Designing a minibinder for a Micromonospora HEAT repeat protein

The target is a HEAT repeat domain-containing protein from Micromonospora: MRRHDPQAKEDGFHLLLPHAADHIDELIAEFAHERHDHGLRCWLLELIGEARSPQALPVLTEQLHSGDESLRSGAAKGLEQLDIKQARQELWKARASGLID

The starting binder is: SEKFIRRLKLLAKLIHDALKSRQARIKKGGDSQRILNELSSLATVLASIPFDKELQREFAELIGKKGDLSASEYFNRFWNIFQRWAALVFSN

Predicted complex (target, then binder):
Amino acid sequence: MRRHDPQAKEDGFHLLLPHAADHIDELIAEFAHERHDHGLRCWLLELIGEARSPQALPVLTEQLHSGDESLRSGAAKGLEQLDIKQARQELWKARASGLID
Amino acid sequence: SEKFIRRLKLLAKLIHDALKSRQARIKKGGDSQRILNELSSLATVLASIPFDKELQREFAELIGKKGDLSASEYFNRFWNIFQRWAALVFSN
């Protein structure tokens, strides 16, 4: 499954990205349920960010404060892609406090 | 196993949407090499999933035909195997 084959994800992953928005609720739920598989968490967060859904604002904002740099970076990218006022405000605050570059 | 099946269902939904959205374009032959690479990558993922040995083998055989098939032929074979795979996933 996705957490079992991260190597194959580049080309196949790009095919899936445009469709993430239609499944945003399930993607957020799977991310919340998976606490340990780092690769899967990063994959799910990238899909969540690519969905460009306002529903993702809470989870993306939360992951800006993750102790894991990969999750912080994915969250920042997702908030940049979402590009609504609230997302821009969260990015500004995080950069001003030194949390992200 | 319940968590495993739930994740396969989500993966199946994403793949199905991607295939449906590209069906007409792929059949007309557009962007053949990119589509071949993307489908072969997905076939590699599906072949690695220990869910059903026969379907794993069929995806693995398809991976080996990447250089031999047009994008349309590759898509049609992928679609056939994938629909049987997805049907099995959702029966659980």

Every structure and binding effect described here is computed rather than measured.

1. Is the Leu14→Ile + Val45→Tyr mutant a stronger binder than the starting design, a weaker one, or unchanged? Far weaker, by prediction. Binder Leu14, on helix 1, rests against target Leu16, His19 and His23, while Val45, on helix 2, has no steady partner. The mutant cannot be placed reliably, perhaps because isoleucine's branching or tyrosine's bulk fits poorly. The starting design remains the current lead.

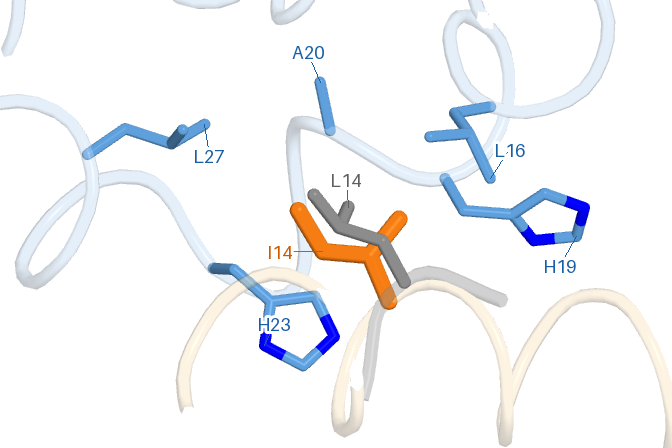
Leu14→Ile is shown with the old side chain gray, the new one orange, and target residues including Leu16, His19 and His23 blue. Here and below, any dashes link polar atoms that lie close in one sampled model; only those that persist from model to model count as bonds in the text.

2. Would you agree that Lys3→Arg + Leu10→Asn improves on the current lead? No, predicted binding is much worse. Binder Lys3 has no lasting contact, but Leu10 nestles among target His23, Glu26 and Leu27. No dependable pose emerges, and losing that hydrophobic packing is the likelier cause.

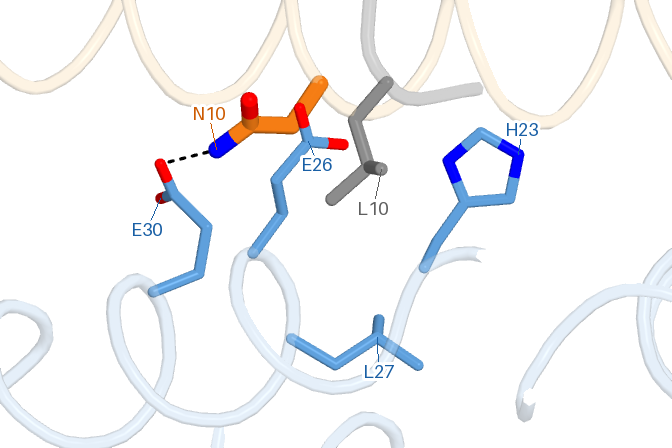
Leu10→Asn is shown with target His23, Glu26, Leu27 and Glu30.

3. How does Leu14→Asn + Leu42→Met alter the interaction? It is greatly diminished in the model. Polar asparagine replaces the leucine facing target Leu16, and methionine replaces the one covering target Gly12 and Leu15. Either could disturb this nonpolar patch, though the new contacts are uncertain.

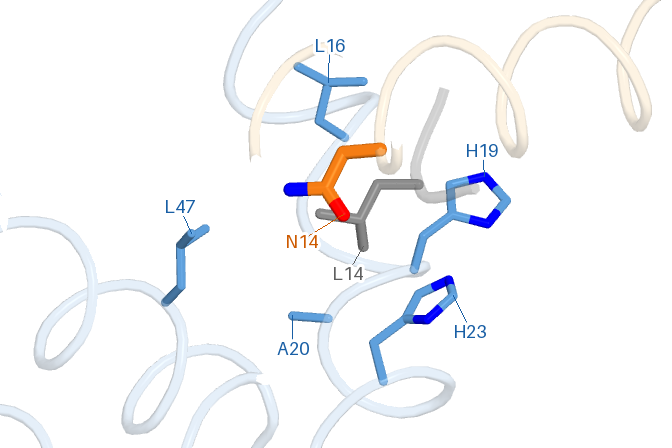
Leu14→Asn appears beside target Leu16, His19 and His23.

4. Does Asp17→Ser + Ser21→His + Glu38→Arg make binding stronger, weaker or no different? Weaker, the prediction says. Binder Asp17 and Ser21 hydrogen-bond to target His23 and His19 respectively, and Glu38 lies against target Asp11 and Leu15. Disrupting these may outweigh relieving the repulsion between Asp17 and target Asp22, but the mutant's position is unresolved.

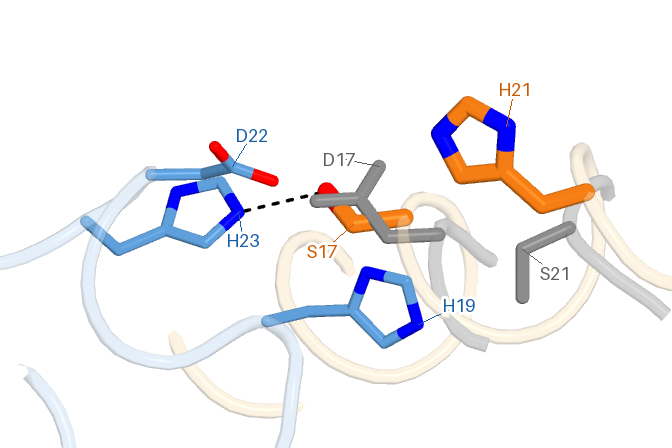
Asp17→Ser + Ser21→His is drawn with target His19, Asp22 and His23.

5. Is Leu8→Ile + Leu39→Lys a better binder than the current lead? No, it is expected to be far worse. Neither leucine steadily touches the target, and the mutant has no trustworthy placement, so contacts do not explain this result.

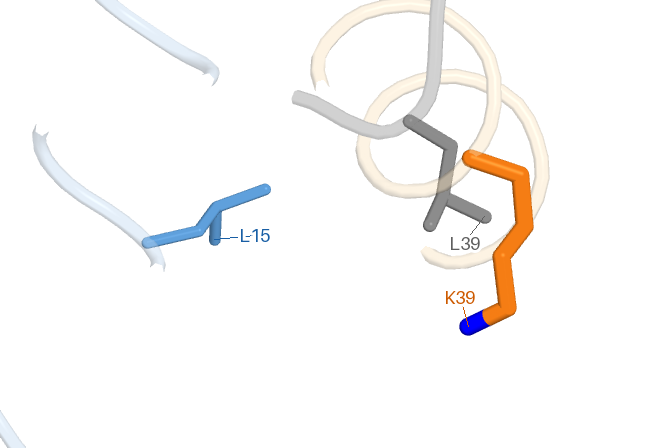
Leu39→Lys is shown with target Leu15.

6. What does Leu8→Met + Lys13→Glu + Ala18→Leu do to the interaction? Computed binding drops sharply, with no convincing pose. Binder Lys13 leans on target His23 and forms a salt bridge with target Glu26, which glutamate would probably repel. Binder Ala18 meets target Leu15 and may lack room to grow.

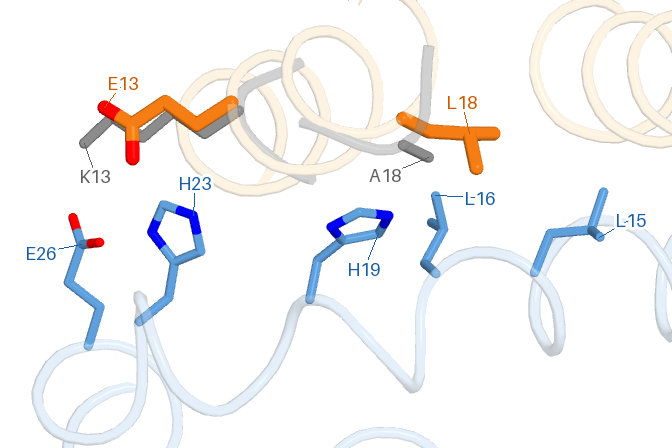
Lys13→Glu + Ala18→Leu appears with target Leu15, His23 and Glu26.

7. Where does Arg7→Tyr + Leu10→Ile + Leu42→Phe belong: stronger, weaker or unchanged? Much weaker, as modelled. Binder Arg7 forms salt bridges with target Glu30 and Glu34, which neutral tyrosine cannot replace. Two packing leucines also change shape, and without a reliable pose the effects cannot be separated.

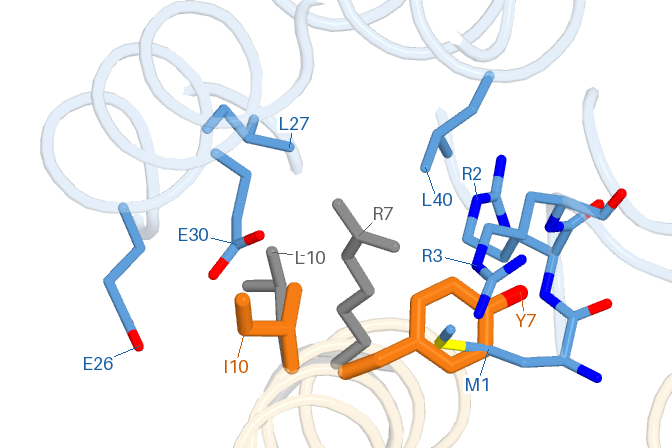
Arg7→Tyr + Leu10→Ile is overlaid on the earlier design's pose, with target Glu26, Leu27, Glu30 and Leu40.

8. Is it fair to say Arg6→Asn + Ile15→Trp + Asn37→Lys beats the current lead? No, its predicted binding is far poorer. Asparagine cannot keep binder Arg6's salt bridge to target Glu30. Binder Ile15 and Asn37 only graze target Leu16 and Asp11 respectively, though a bulky tryptophan might crowd the interface. The mutant's placement is uncertain.

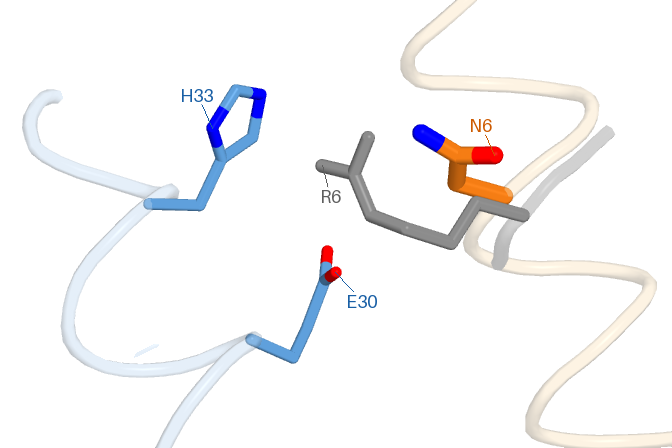
Arg6→Asn is drawn beside target Glu30 and His33.

9. How does the interaction respond to Leu11→Val + Lys13→Tyr + Ala18→Leu? It is predicted to weaken greatly, leaving no clear pose. Binder Leu11 merely brushes target Leu16. As in mutant 6, the charge pairing with target Glu26 is removed while binder position 18 grows, so both remain suspects.

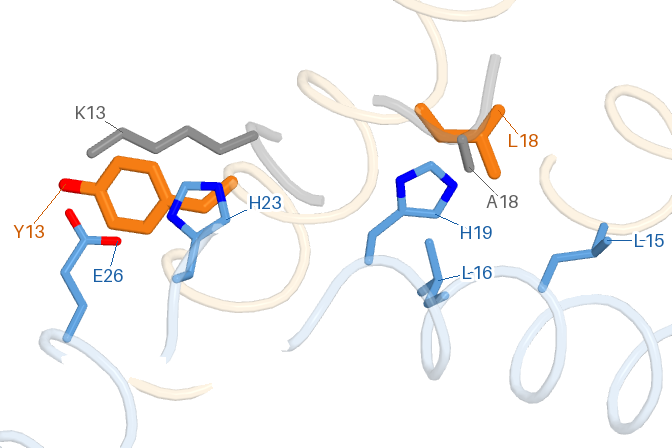
Lys13→Tyr + Ala18→Leu is shown with target Leu15, His23 and Glu26.

10. Would you class Leu10→Met + Leu14→Val + Ala18→Met as stronger, weaker or the same? Far weaker, by computation. All three swaps reshape the face of helix 1 that spans target Leu15 to Leu27, and no firm pose results. The side chains stay hydrophobic, suggesting that shape matters as well as greasiness.

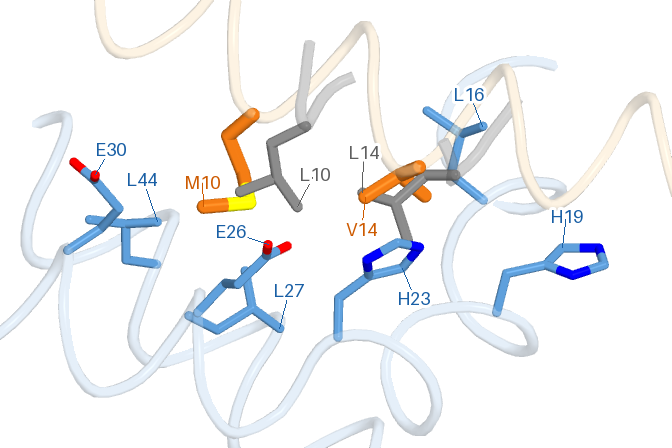
Leu10→Met + Leu14→Val appears with target Leu16, His19, His23 and Leu27.

11. Does Ser41→Ala + Pro50→Asp + Ala60→Glu outperform the current lead? Yes, predicted binding is far better. Binder Ala41 gives up serine's hydrogen bonds to the backbone of target Ala8 and Gly12 but stays against target Asp11. Binder Asp50, in a loop, has no steady contact, and Glu60, on helix 3, just reaches target His4. Elsewhere, binder Ile15, Val45 and Ser48 gain packing on target Leu16, Gly12 and Lys9 respectively, while binder Ala18 and Arg22 ease off target Leu15, and binder Leu42 leaves target Gly12. A small, helix-favoring alanine may let helix 2 settle differently, but no swap can be credited alone. This mutant becomes the current lead.

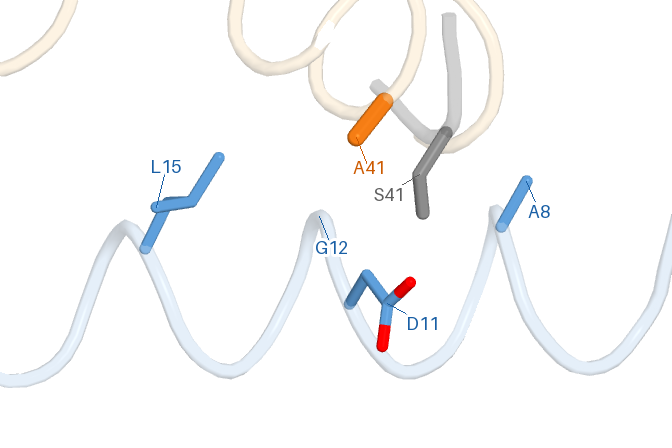
Ser41→Ala is shown with target Ala8, Asp11, Gly12 and Leu15.

12. What effect does Arg7→Trp + Leu10→Met + Arg22→Val have on the interaction? The modelled interaction is much diminished. Binder Trp7 lies against target Leu40, Trp43 and Leu44 but loses arginine's salt bridge to target Glu34. Binder Met10 keeps leucine's partners, and Val22 loses light contact with target Leu15 and His19. Extra hydrophobic contact, including binder Leu14 on target Leu47, apparently cannot offset the losses.

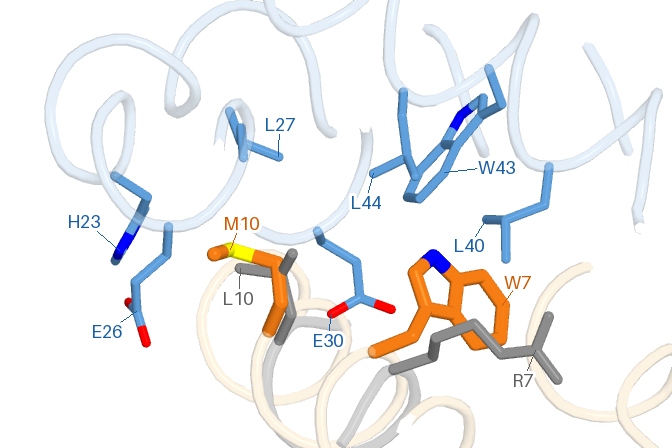
Arg7→Trp + Leu10→Met is drawn with target Leu27, Glu30, Leu40, Trp43 and Leu44.

13. Is Arg7→Ala + Arg22→Asn + Leu42→Pro stronger, weaker or level with the current lead? Far weaker in the prediction, with its pose unsettled. Alanine removes the charge that pairs with target Glu34, and proline may distort helix 2 where binder Leu42 meets target Leu15.

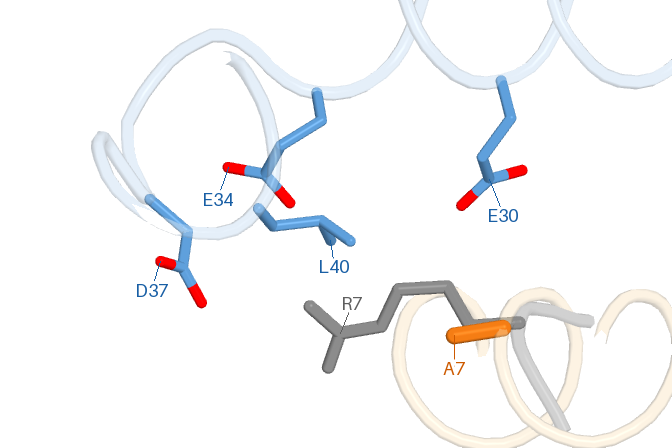
Arg7→Ala is overlaid on the earlier design's pose, with target Glu30, Glu34 and Leu40.

14. Would you call Leu11→Lys + Ala18→Tyr + Arg57→Val an improvement? No, computed binding is much worse. Binder Lys11 presses on target Trp43, which leucine only skims; Tyr18 grazes target Leu15 and His19; and position 57 still has no steady partner. Helix 2 even gains packing on target Gly12 and Lys9, so contacts explain little, although a charge in nonpolar surroundings could be costly.

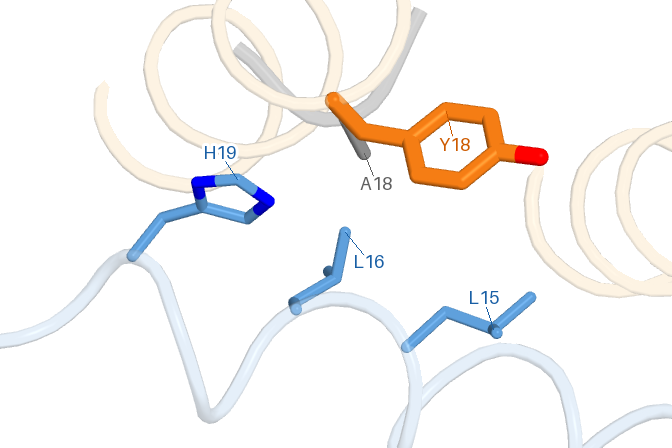
Ala18→Tyr appears beside target Leu15, Leu16 and His19.

15. How does Ser21→Val + Val45→Ile change the interaction? It is predicted to be enhanced. Binder position 21 only brushes target His19, before and after. Binder Val45 sits on target Gly12 and Phe13, whereas Ile45 covers target Gly12 and Leu16. Its extra carbon plausibly fills this nonpolar patch better, though the swap is not tested alone. Both swaps join the current lead.

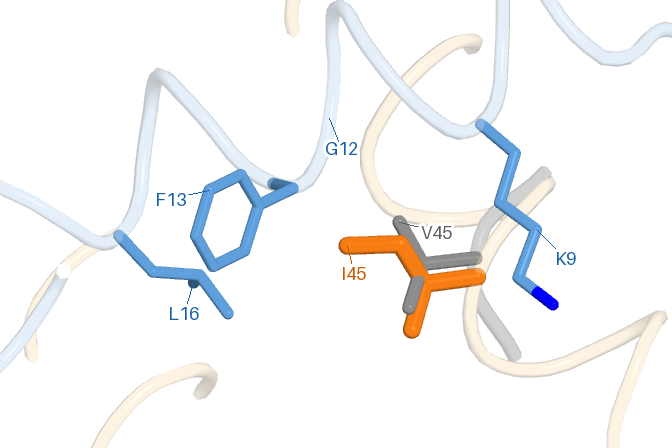
Val45→Ile is shown with target Lys9, Gly12, Phe13 and Leu16.

16. Does Leu10→Arg + Leu42→Gln count as stronger, weaker or unchanged? Far weaker, according to the model. Binder Leu10 fits among target His23, Glu26, Leu27 and Glu30, and binder Leu42 covers target Leu15. The mutant finds no reliable pose, suggesting that nearby glutamates do not make polar side chains good substitutes for these leucines.

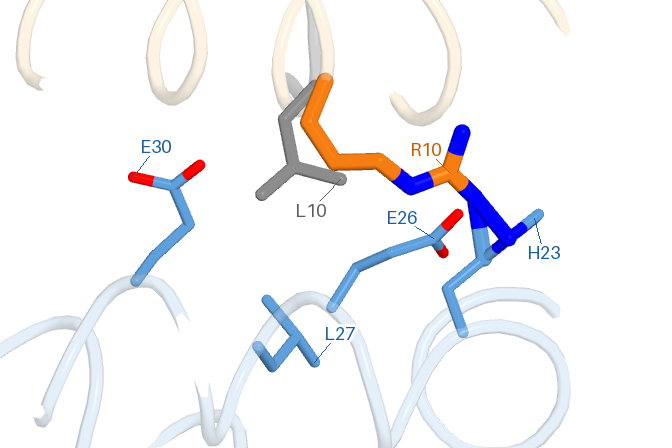
Leu10→Arg is drawn with target His23, Glu26, Leu27 and Glu30.

The best design overall is mutant 15, which carries Ser21→Val + Ser41→Ala + Val45→Ile + Pro50→Asp + Ala60→Glu. It is predicted to bind far better than the start, with a confidently modelled interface.

Its sequence is: SEKFIRRLKLLAKLIHDALKVRQARIKKGGDSQRILNELSALATILASIDFDKELQREFEELIGKKGDLSASEYFNRFWNIFQRWAALVFSN

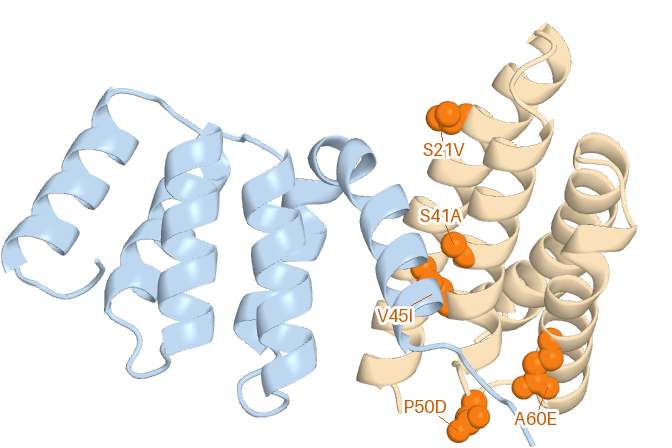
The final complex shows the target pale blue, the binder pale orange, and side chains that differ from the start as orange spheres.

What does this target want from a binder? On helix 1, the predictions favor leucines at 10 and 14 against the surface formed by target Leu16, His19, His23 and Leu27, supported by binder Ile15. Positive side chains border them: binder Arg6 and Arg7 pair with target Glu30, Arg7 also with target Glu34, and Lys13 with target Glu26. Binder Asp17 hydrogen-bonds to target His23.

On helix 2, they favor a small Ala41 against target Asp11, Glu38 and Leu42 on target Leu15, and an aliphatic Ile45 over target Gly12 and Leu16. Binder Thr44, Ala47 and Ser48 extend the interface across target His4, Ala8 and Lys9, and Glu60 on helix 3 forms a salt bridge with target Arg3.

The predictions argue against replacing binder leucines 10, 14 and 42, even with other hydrophobic residues, removing the positive charges at 6, 7 and 13, or enlarging Ala18. Because every mutant combines swaps, each of these preferences is an inference.